Minibinder variants against an HTH iclR-type domain-containing protein

The target is an HTH iclR-type domain-containing protein from Streptosporangiaceae.

Target sequence: MARRSGRLLDVQEMSAPEMIVYEAVAALGMEGRPATVCAVARMTGLPEPVVGHGLDGLVAGGRVRRAGGGYVLGPHDWGLER

Starting binder sequence: SRKDIIFFLIILYGRLVRLRDAGKFREFNEEKLREFSRLIEEADRAESEEEFRRLAPEAHEVFREIMKNVR

This is the structural model for those sequences.
């Protein structure tokens, strides 16, 4: 499980664009709506291709997953373990 | 899920602390940071989905107010 054990926070391993996209997904999730590439791009001001690459990285890292025609925050590995 | 949103807010709390300690704020309001922490705790304890949906966005808004003072 643990590639790295310092997991209190996923943000340590995210690039700045990925963090911006991650916050947008969370904000849309708080509204009860899935985050589409279009919605995230409008919220962040980032071009859709940049948003798409950020979402792909977040999905690969397990921080976001595809659901409901968009993206939602993924389950966290609770950091801790490792 | 509610758990995922709470973890997101905790990540934001940690970012504020790190930015403050690195001297990245023009002004830093410790009372606002405590308000943010309190709202996160209240959202985590929320007994209903309706209460959670009010509290979590309020916590996020306080975070954004604090971030207005980043250099």

All structures and binding outcomes here are computed predictions, not measurements.

1. I10N in the starting binder seems to enhance predicted affinity. Position 10 is in helix 1, and neither side chain makes a lasting contact with the target. Nearby, binder F8 gains packing against target L73, while binder D4 loses contact with target H76. A small polar residue may suit this spot better than a hydrophobic one, though no direct contact explains the gain. The I10N variant becomes the working design.

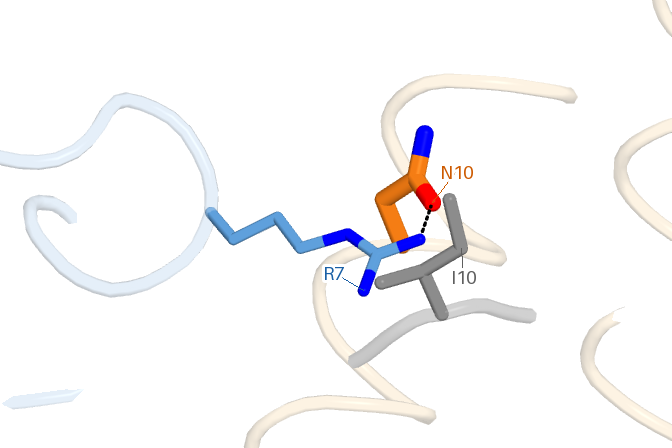
I10N near target R7, with the old side chain in gray, the new one in orange and target residues in blue. In every panel, a dashed line is a polar contact in that particular model; a bond that most other predictions lack is treated as absent in the text.

2. The binder with P57I is predicted to be a comparable hit to the working design. Proline at this helix 3 position rests against target M30, and isoleucine does the same. Either nonpolar side chain appears to be an adequate partner for the methionine. P57 stays.

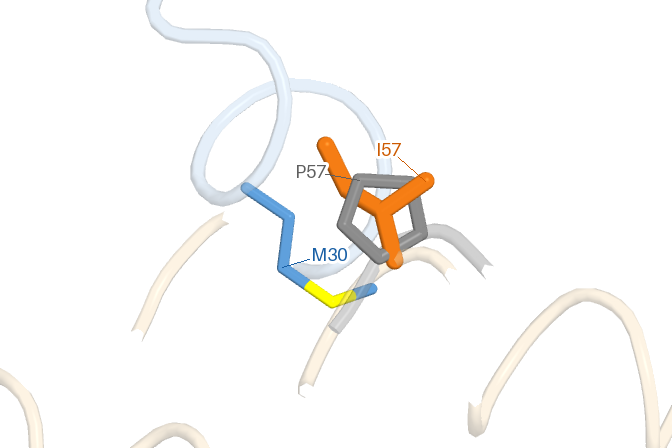
P57I beside target M30.

3. When F8K and A56L are introduced into the working design, predicted binding declines sharply. Binder F8, in helix 1, lies against target Y22, E23, A26 and L73, while binder A56, in helix 3, only grazes target M30. The variant cannot be placed reliably on the target, so there are no new contacts to read. Trading a well-packed aromatic ring for a charged chain is the likelier cause, but the swaps are not tested separately. Neither is kept.

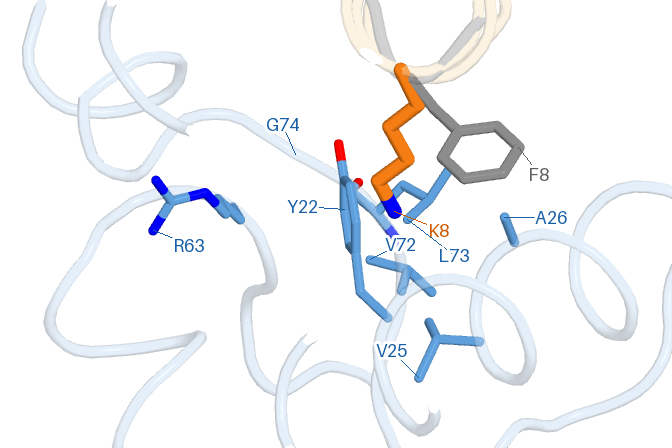
F8K laid onto the earlier design's pose, among target Y22, V25, A26 and L73.

4. I5M with R64Y seems to diminish predicted affinity greatly. In the working design, I5 in helix 1 contacts target M30, and R64 in helix 3 forms a salt bridge with target E23. No dependable bound arrangement emerges for the variant. Methionine keeps position 5 hydrophobic, whereas tyrosine cannot replace arginine's positive charge, so the lost salt bridge is a plausible but unproven explanation. I5 and R64 stay.

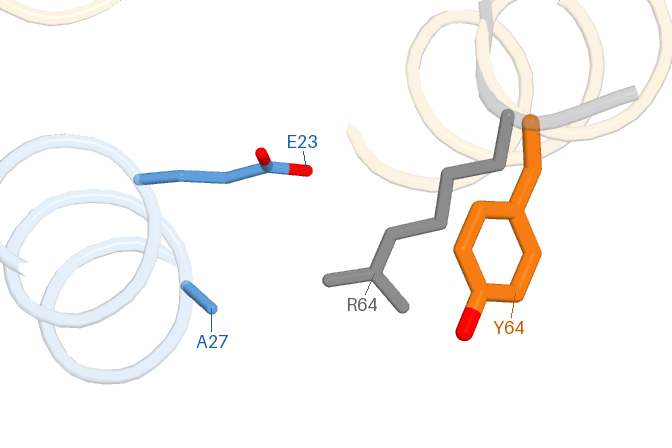
R64Y laid onto the earlier design's pose, with target E23 and A27.

5. The binder with D4E and Y13A, both in helix 1, is a weaker predicted hit than the working design. Binder D4 sits against target L73, G74 and P75, and the longer glutamate keeps these contacts and also reaches target H76. Position 13 has no persistent contact as either tyrosine or alanine. The contacts do not account for the decline, and both swaps are dropped.

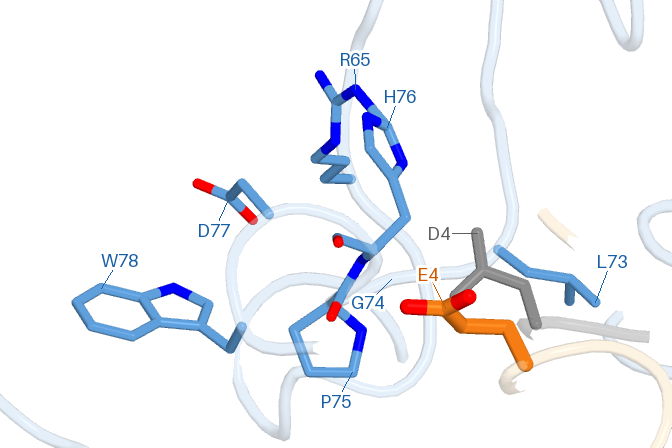
D4E alongside target L73, G74, P75 and H76.

6. When R15D is introduced, modelled binding falls steeply. Binder R15, in helix 1, leans on target M19, and with aspartate there the binder has no convincing placement. Arginine's long aliphatic stem can cover a methionine in a way that a short carboxylate cannot. Reversing the charge may also be costly near a target surface that carries E13 and E23. R15 stays.

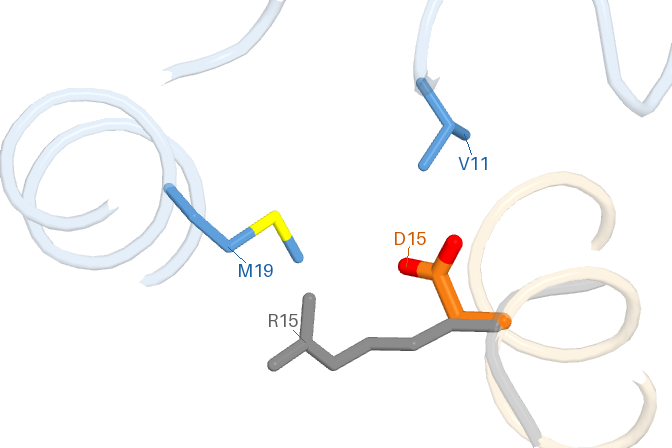
R15D laid onto the earlier design's pose, with target V11 and M19.

7. I11G with F63Y seems to enhance computed affinity. Binder I11, in helix 1, touches target V11 and Y22, and glycine gives up those contacts. In helix 3, binder F63 brushes target E23, and tyrosine brushes both M19 and E23. The binder also shifts on the target. Removing bulk at position 11 may let it settle differently, but the contacts do not show which swap is responsible. Both enter the working design.

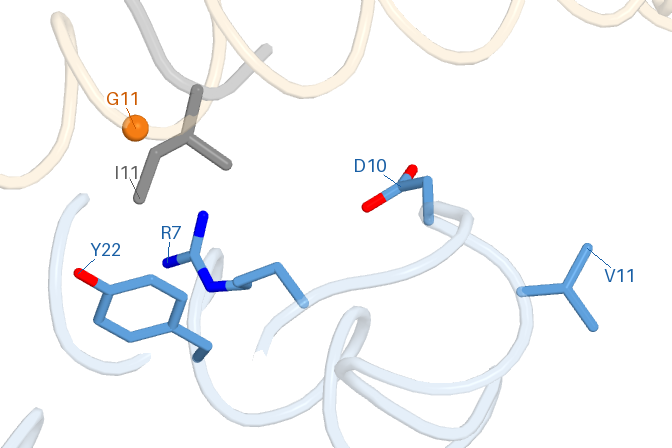
I11G with target R7, D10, V11 and Y22.

8. The binder with E41D and H60Y is a stronger predicted hit than the working design. In helix 2, E41 has no regular partner on the target, and aspartate only skims target R3. In helix 3, H60 hydrogen bonds to target E23 and lies against target M30. Tyrosine keeps both interactions and adds packing against E23, and the binder moves again. The larger ring may fill this site better in this arrangement, although its effect is not separated from that of E41D. Both swaps are carried forward.

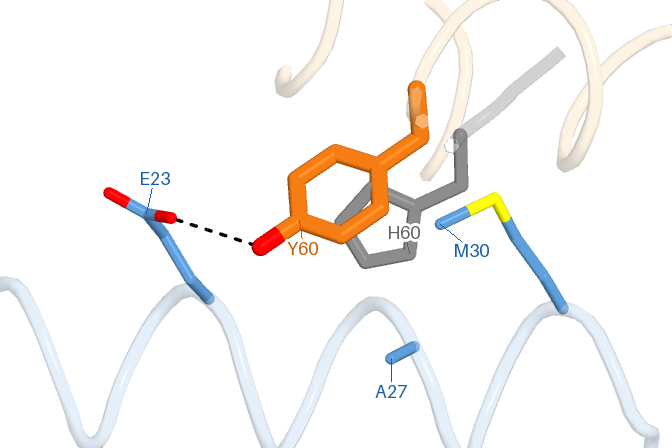
H60Y with target E23, A27 and M30.

9. When S37E and E61R are introduced, predicted binding holds steady. Neither position 37 in helix 2 nor position 61 in helix 3 engages the target consistently, before or after the swaps. That probably explains why the changes in charge matter so little here. The working design is unchanged.

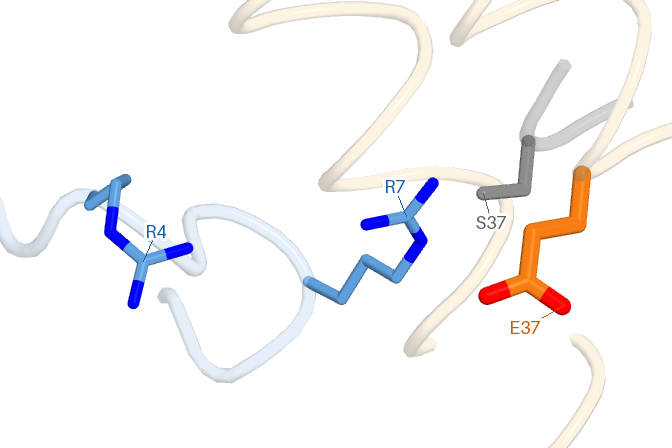
S37E with target R4 and R7.

10. Y60K seems to diminish expected affinity severely. Binder Y60 provides a hydrogen bond to target E23 and a flat surface against E23 and M30, and the lysine variant finds no reliable binding position. Lysine could in principle pair with the glutamate, so the result suggests that opposite charge is not enough. The site appears to favor a ring that can both pack and hydrogen bond. Y60 stays.

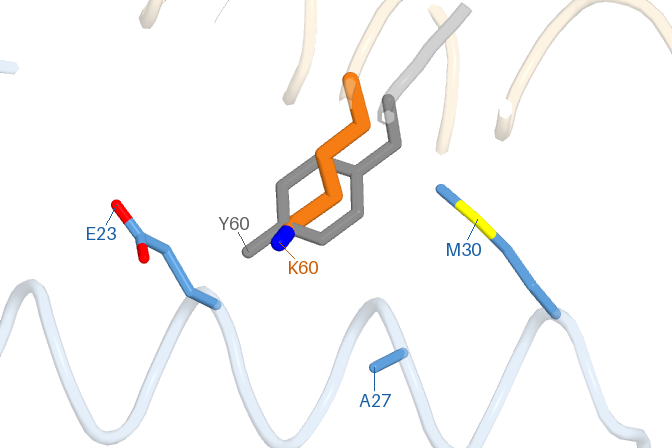
Y60K with target E23, A27 and M30.

11. The binder with F8E and Y13E is predicted to be a far weaker hit than the working design. Binder F8 nestles among target Y22, E23, A26 and L73, and binder Y13 now touches target S5. The variant's placement is too uncertain to assign contacts. Glutamate at position 8 would put a negative charge on a largely nonpolar patch beside target E23, which is probably costly, though losing Y13 may contribute. Neither swap is kept.

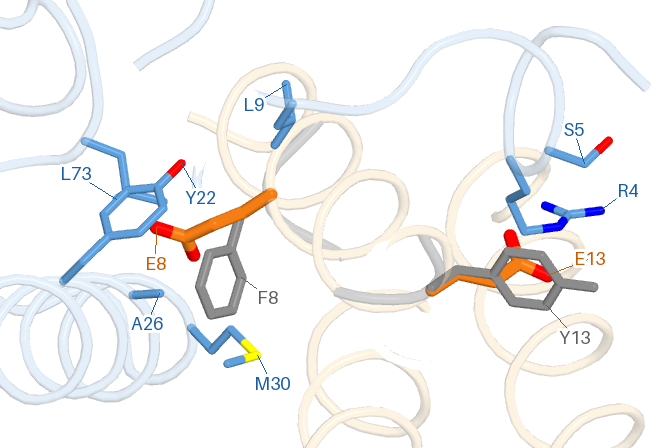
F8E and Y13E laid onto the earlier design's pose, with target S5, Y22, A26, M30 and L73.

12. When F8W and Y60H are introduced, computed binding declines sharply. Tryptophan retains the contacts of binder F8 with target Y22, E23 and A26, but loses L73 and picks up M30. Histidine at binder position 60 keeps the hydrogen bond to E23 and the contact with M30, without tyrosine's packing against E23. The bulkier indole may fit the phenylalanine site poorly, although this design alone cannot divide the loss between the swaps. Both are set aside.

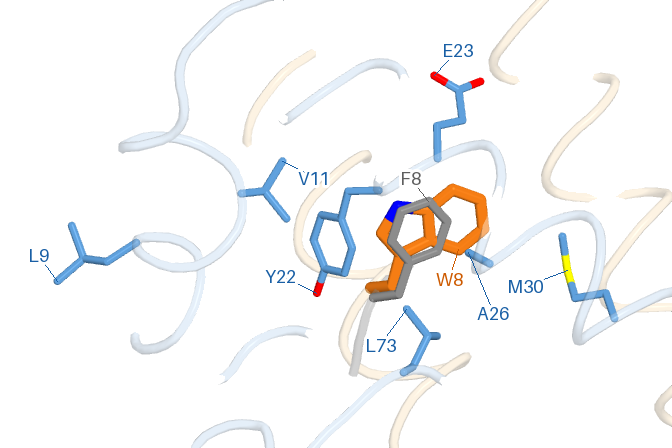
F8W among target Y22, E23, A26, M30 and L73.

13. K3R with Y60K seems to diminish predicted affinity greatly. Binder K3, in helix 1, has no stable contact, whereas arginine hydrogen bonds to the backbone of target P75 and H76. Lysine at binder position 60 loses the hydrogen bond to target E23 and only grazes A27 and M30. Since Y60K alone causes a large drop in design 10, it probably drives this one too, and the new backbone bonds do not make up for it. Neither swap is kept.

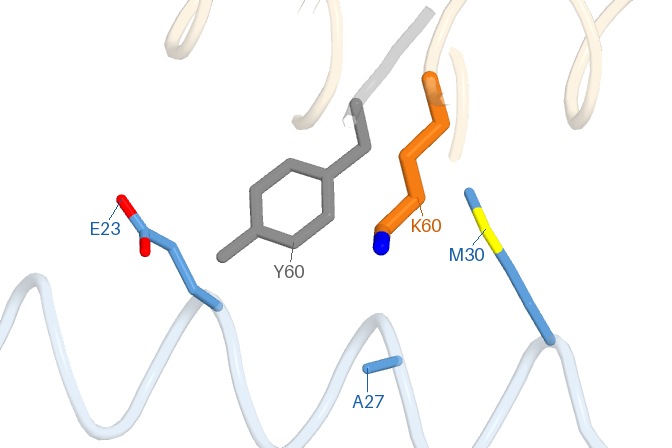
Y60K beside target E23, A27 and M30.

14. The binder with N10F is a weaker modelled hit than the working design. By this stage binder N10 rests against target R3, and phenylalanine holds no lasting contact in its place. Together with design 1, this suggests that position 10 prefers a small polar side chain to a hydrophobic one. N10 stays.

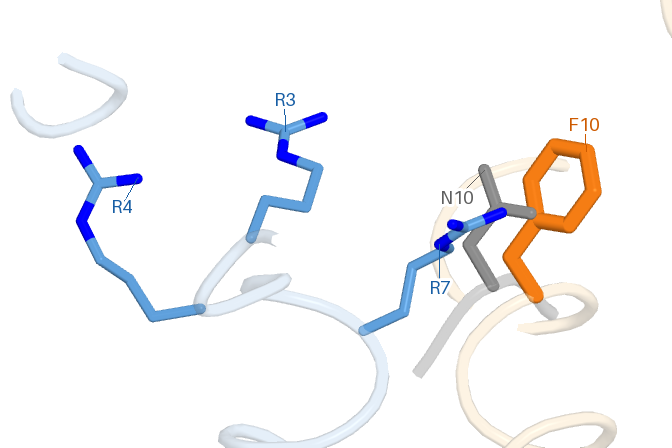
N10F with target R3, R4 and R7.

15. When N10Q and G11I are introduced, predicted binding declines. Glutamine loses the contact of binder N10 with target R3. Binder G11 only brushes target L9 and V11, while the restored isoleucine presses against target Y22. The binder shifts, its Y63 gaining a hydrogen bond to target E23 and its A56 losing contact with target M30. The result agrees with design 7 in suggesting that bulk at position 11 is unhelpful, but the longer amide at position 10 could also be responsible. N10 and G11 stay.

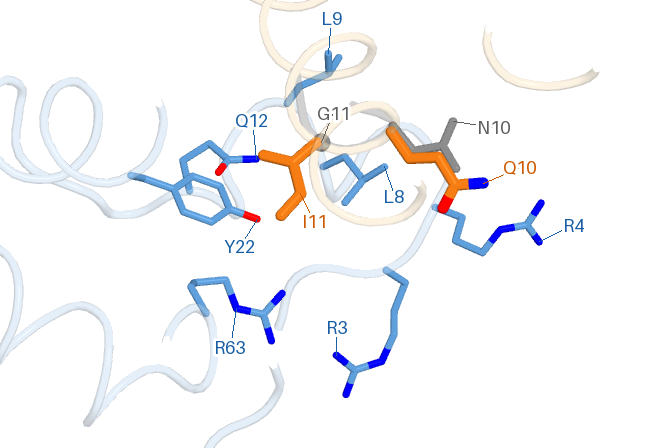
G11I and N10Q with target R3, L9 and Y22.

16. F8N with Y63L seems to diminish modelled affinity severely. Binder F8 contacts target Y22, E23, A26 and L73, whereas binder Y63 makes only glancing contact with E23. The variant yields no trustworthy complex. A small polar amide is unlikely to replace the ring's broad packing, which points to position 8 without ruling out a cost from Y63L. Both swaps are dropped.

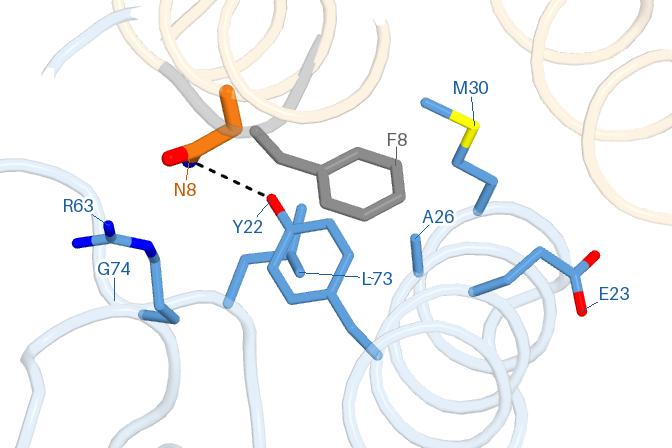
F8N among target Y22, E23, A26, M30 and L73.

17. The binder with S37D and D41Y, both in helix 2, is predicted to be a comparable hit to the working design. Binder S37 has no regular contact, and aspartate there forms salt bridges with target R3 and R7. Tyrosine at position 41 loses the faint contact of D41 with target R3. The salt bridges bring no net gain, perhaps because exposed charge pairs compete with water, or because the swaps offset each other. The working design is unchanged.

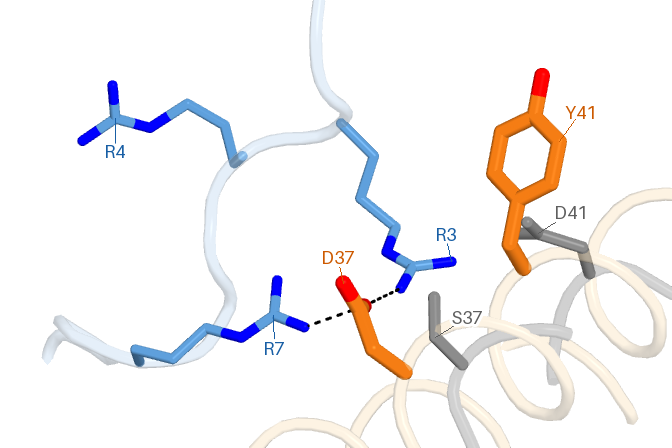
S37D and D41Y with target R3, R4 and R7.

18. When F7N and Y60H are introduced, predicted binding improves. Binder F7, in helix 1, has no lasting contact at this stage, while asparagine hydrogen bonds to the backbone of target H76. Histidine at position 60 matches tyrosine here, hydrogen bonding to target E23 and packing against E23 and M30. The binder repositions, and target R82 now lies against binder Y13 and I40 and forms a salt bridge with binder D41. These added interactions plausibly explain the gain, though neither swap can take sole credit. Histidine's acceptability here also makes F8W the likelier cause of the loss in design 12. F7N and Y60H both enter the working design.

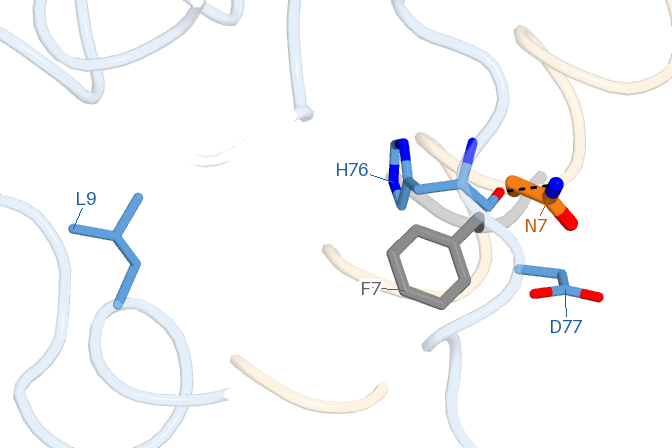
F7N with target L9, H76 and D77.

19. F8T with G14F, both in helix 1, seems to diminish predicted affinity greatly. Binder F8 spans target Y22, E23, A26, M30 and L73, whereas threonine reaches only A26, G29 and M30. Binder G14 just skims target L80, and phenylalanine there contacts target D77, E81 and R82. The binder moves, bringing its S1 and I5 to target G32 and its L12 to target A26. At the same time its R15 leaves target M19, and its A56 and P57 leave target M30. Losing the ring at position 8, adding bulk at 14, or both may displace the binder from its better seat. Neither swap is kept.

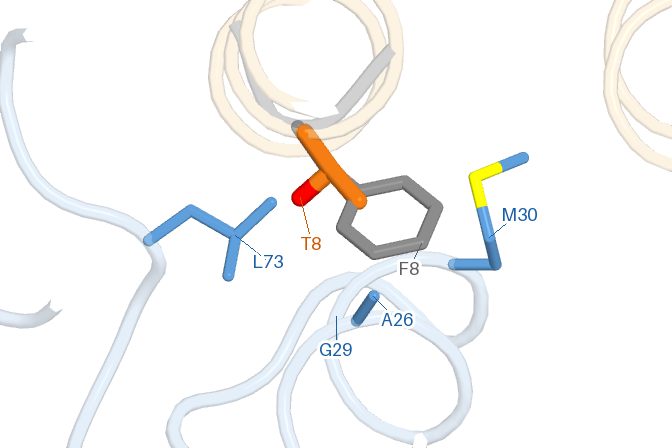
F8T with the old binder laid onto the new pose, showing target A26, G29, M30 and L73.

The best of the series is design 18, which differs from the start by F7N, I10N, I11G, E41D and F63Y. It is predicted to bind far better than the starting binder, and its interface is modelled with confidence.

Final binder sequence: SRKDIINFLNGLYGRLVRLRDAGKFREFNEEKLREFSRLIDEADRAESEEEFRRLAPEAHEVYREIMKNVR

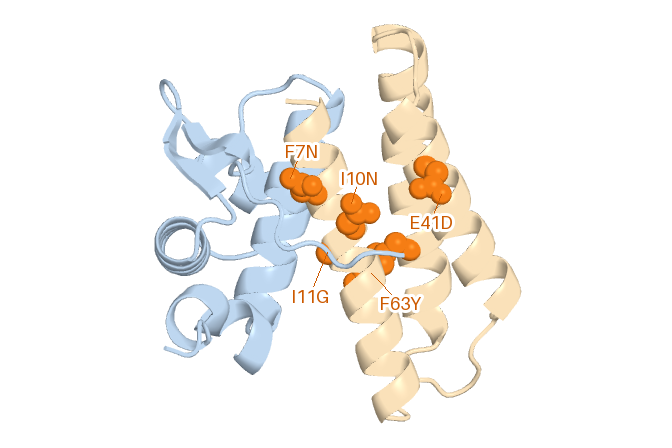
The whole final complex, with the target in pale blue, the binder in pale orange and the side chains that differ from the start as orange spheres.

The predictions favor a binder centered on the target helix that carries M19, Y22, E23, A26 and M30. Binder position 8 is best served by phenylalanine, which covers that helix and reaches target L73. Every design that replaces it fares far worse, although each also carries a second swap. Position 60 favors a hydrogen-bonding ring, histidine or tyrosine, between target E23 and M30. Around this core, binder R64 pairs with target E23, binder R15 covers target M19, and the nonpolar binder residues I5, A56 and P57 surround target M30, with isoleucine also tolerated at 57.

Toward the target's loops, the predictions mostly favor polar side chains. Binder N7 bonds to the backbone of target H76, and binder R18 pairs with target E13. Target R82 is held by hydrogen bonds from binder N10 and S37, a salt bridge from D41, and packing from Y13 and I40.

The clearest things to avoid in the binder are lysine at 60, aspartate at 15, a large hydrophobic residue at 10 and the loss of F8. Paired swaps also argue, less directly, for keeping R64 and leaving positions 11 and 14 small. New contacts at the edge of the interface do not rescue predicted binding in designs that give up the central ones.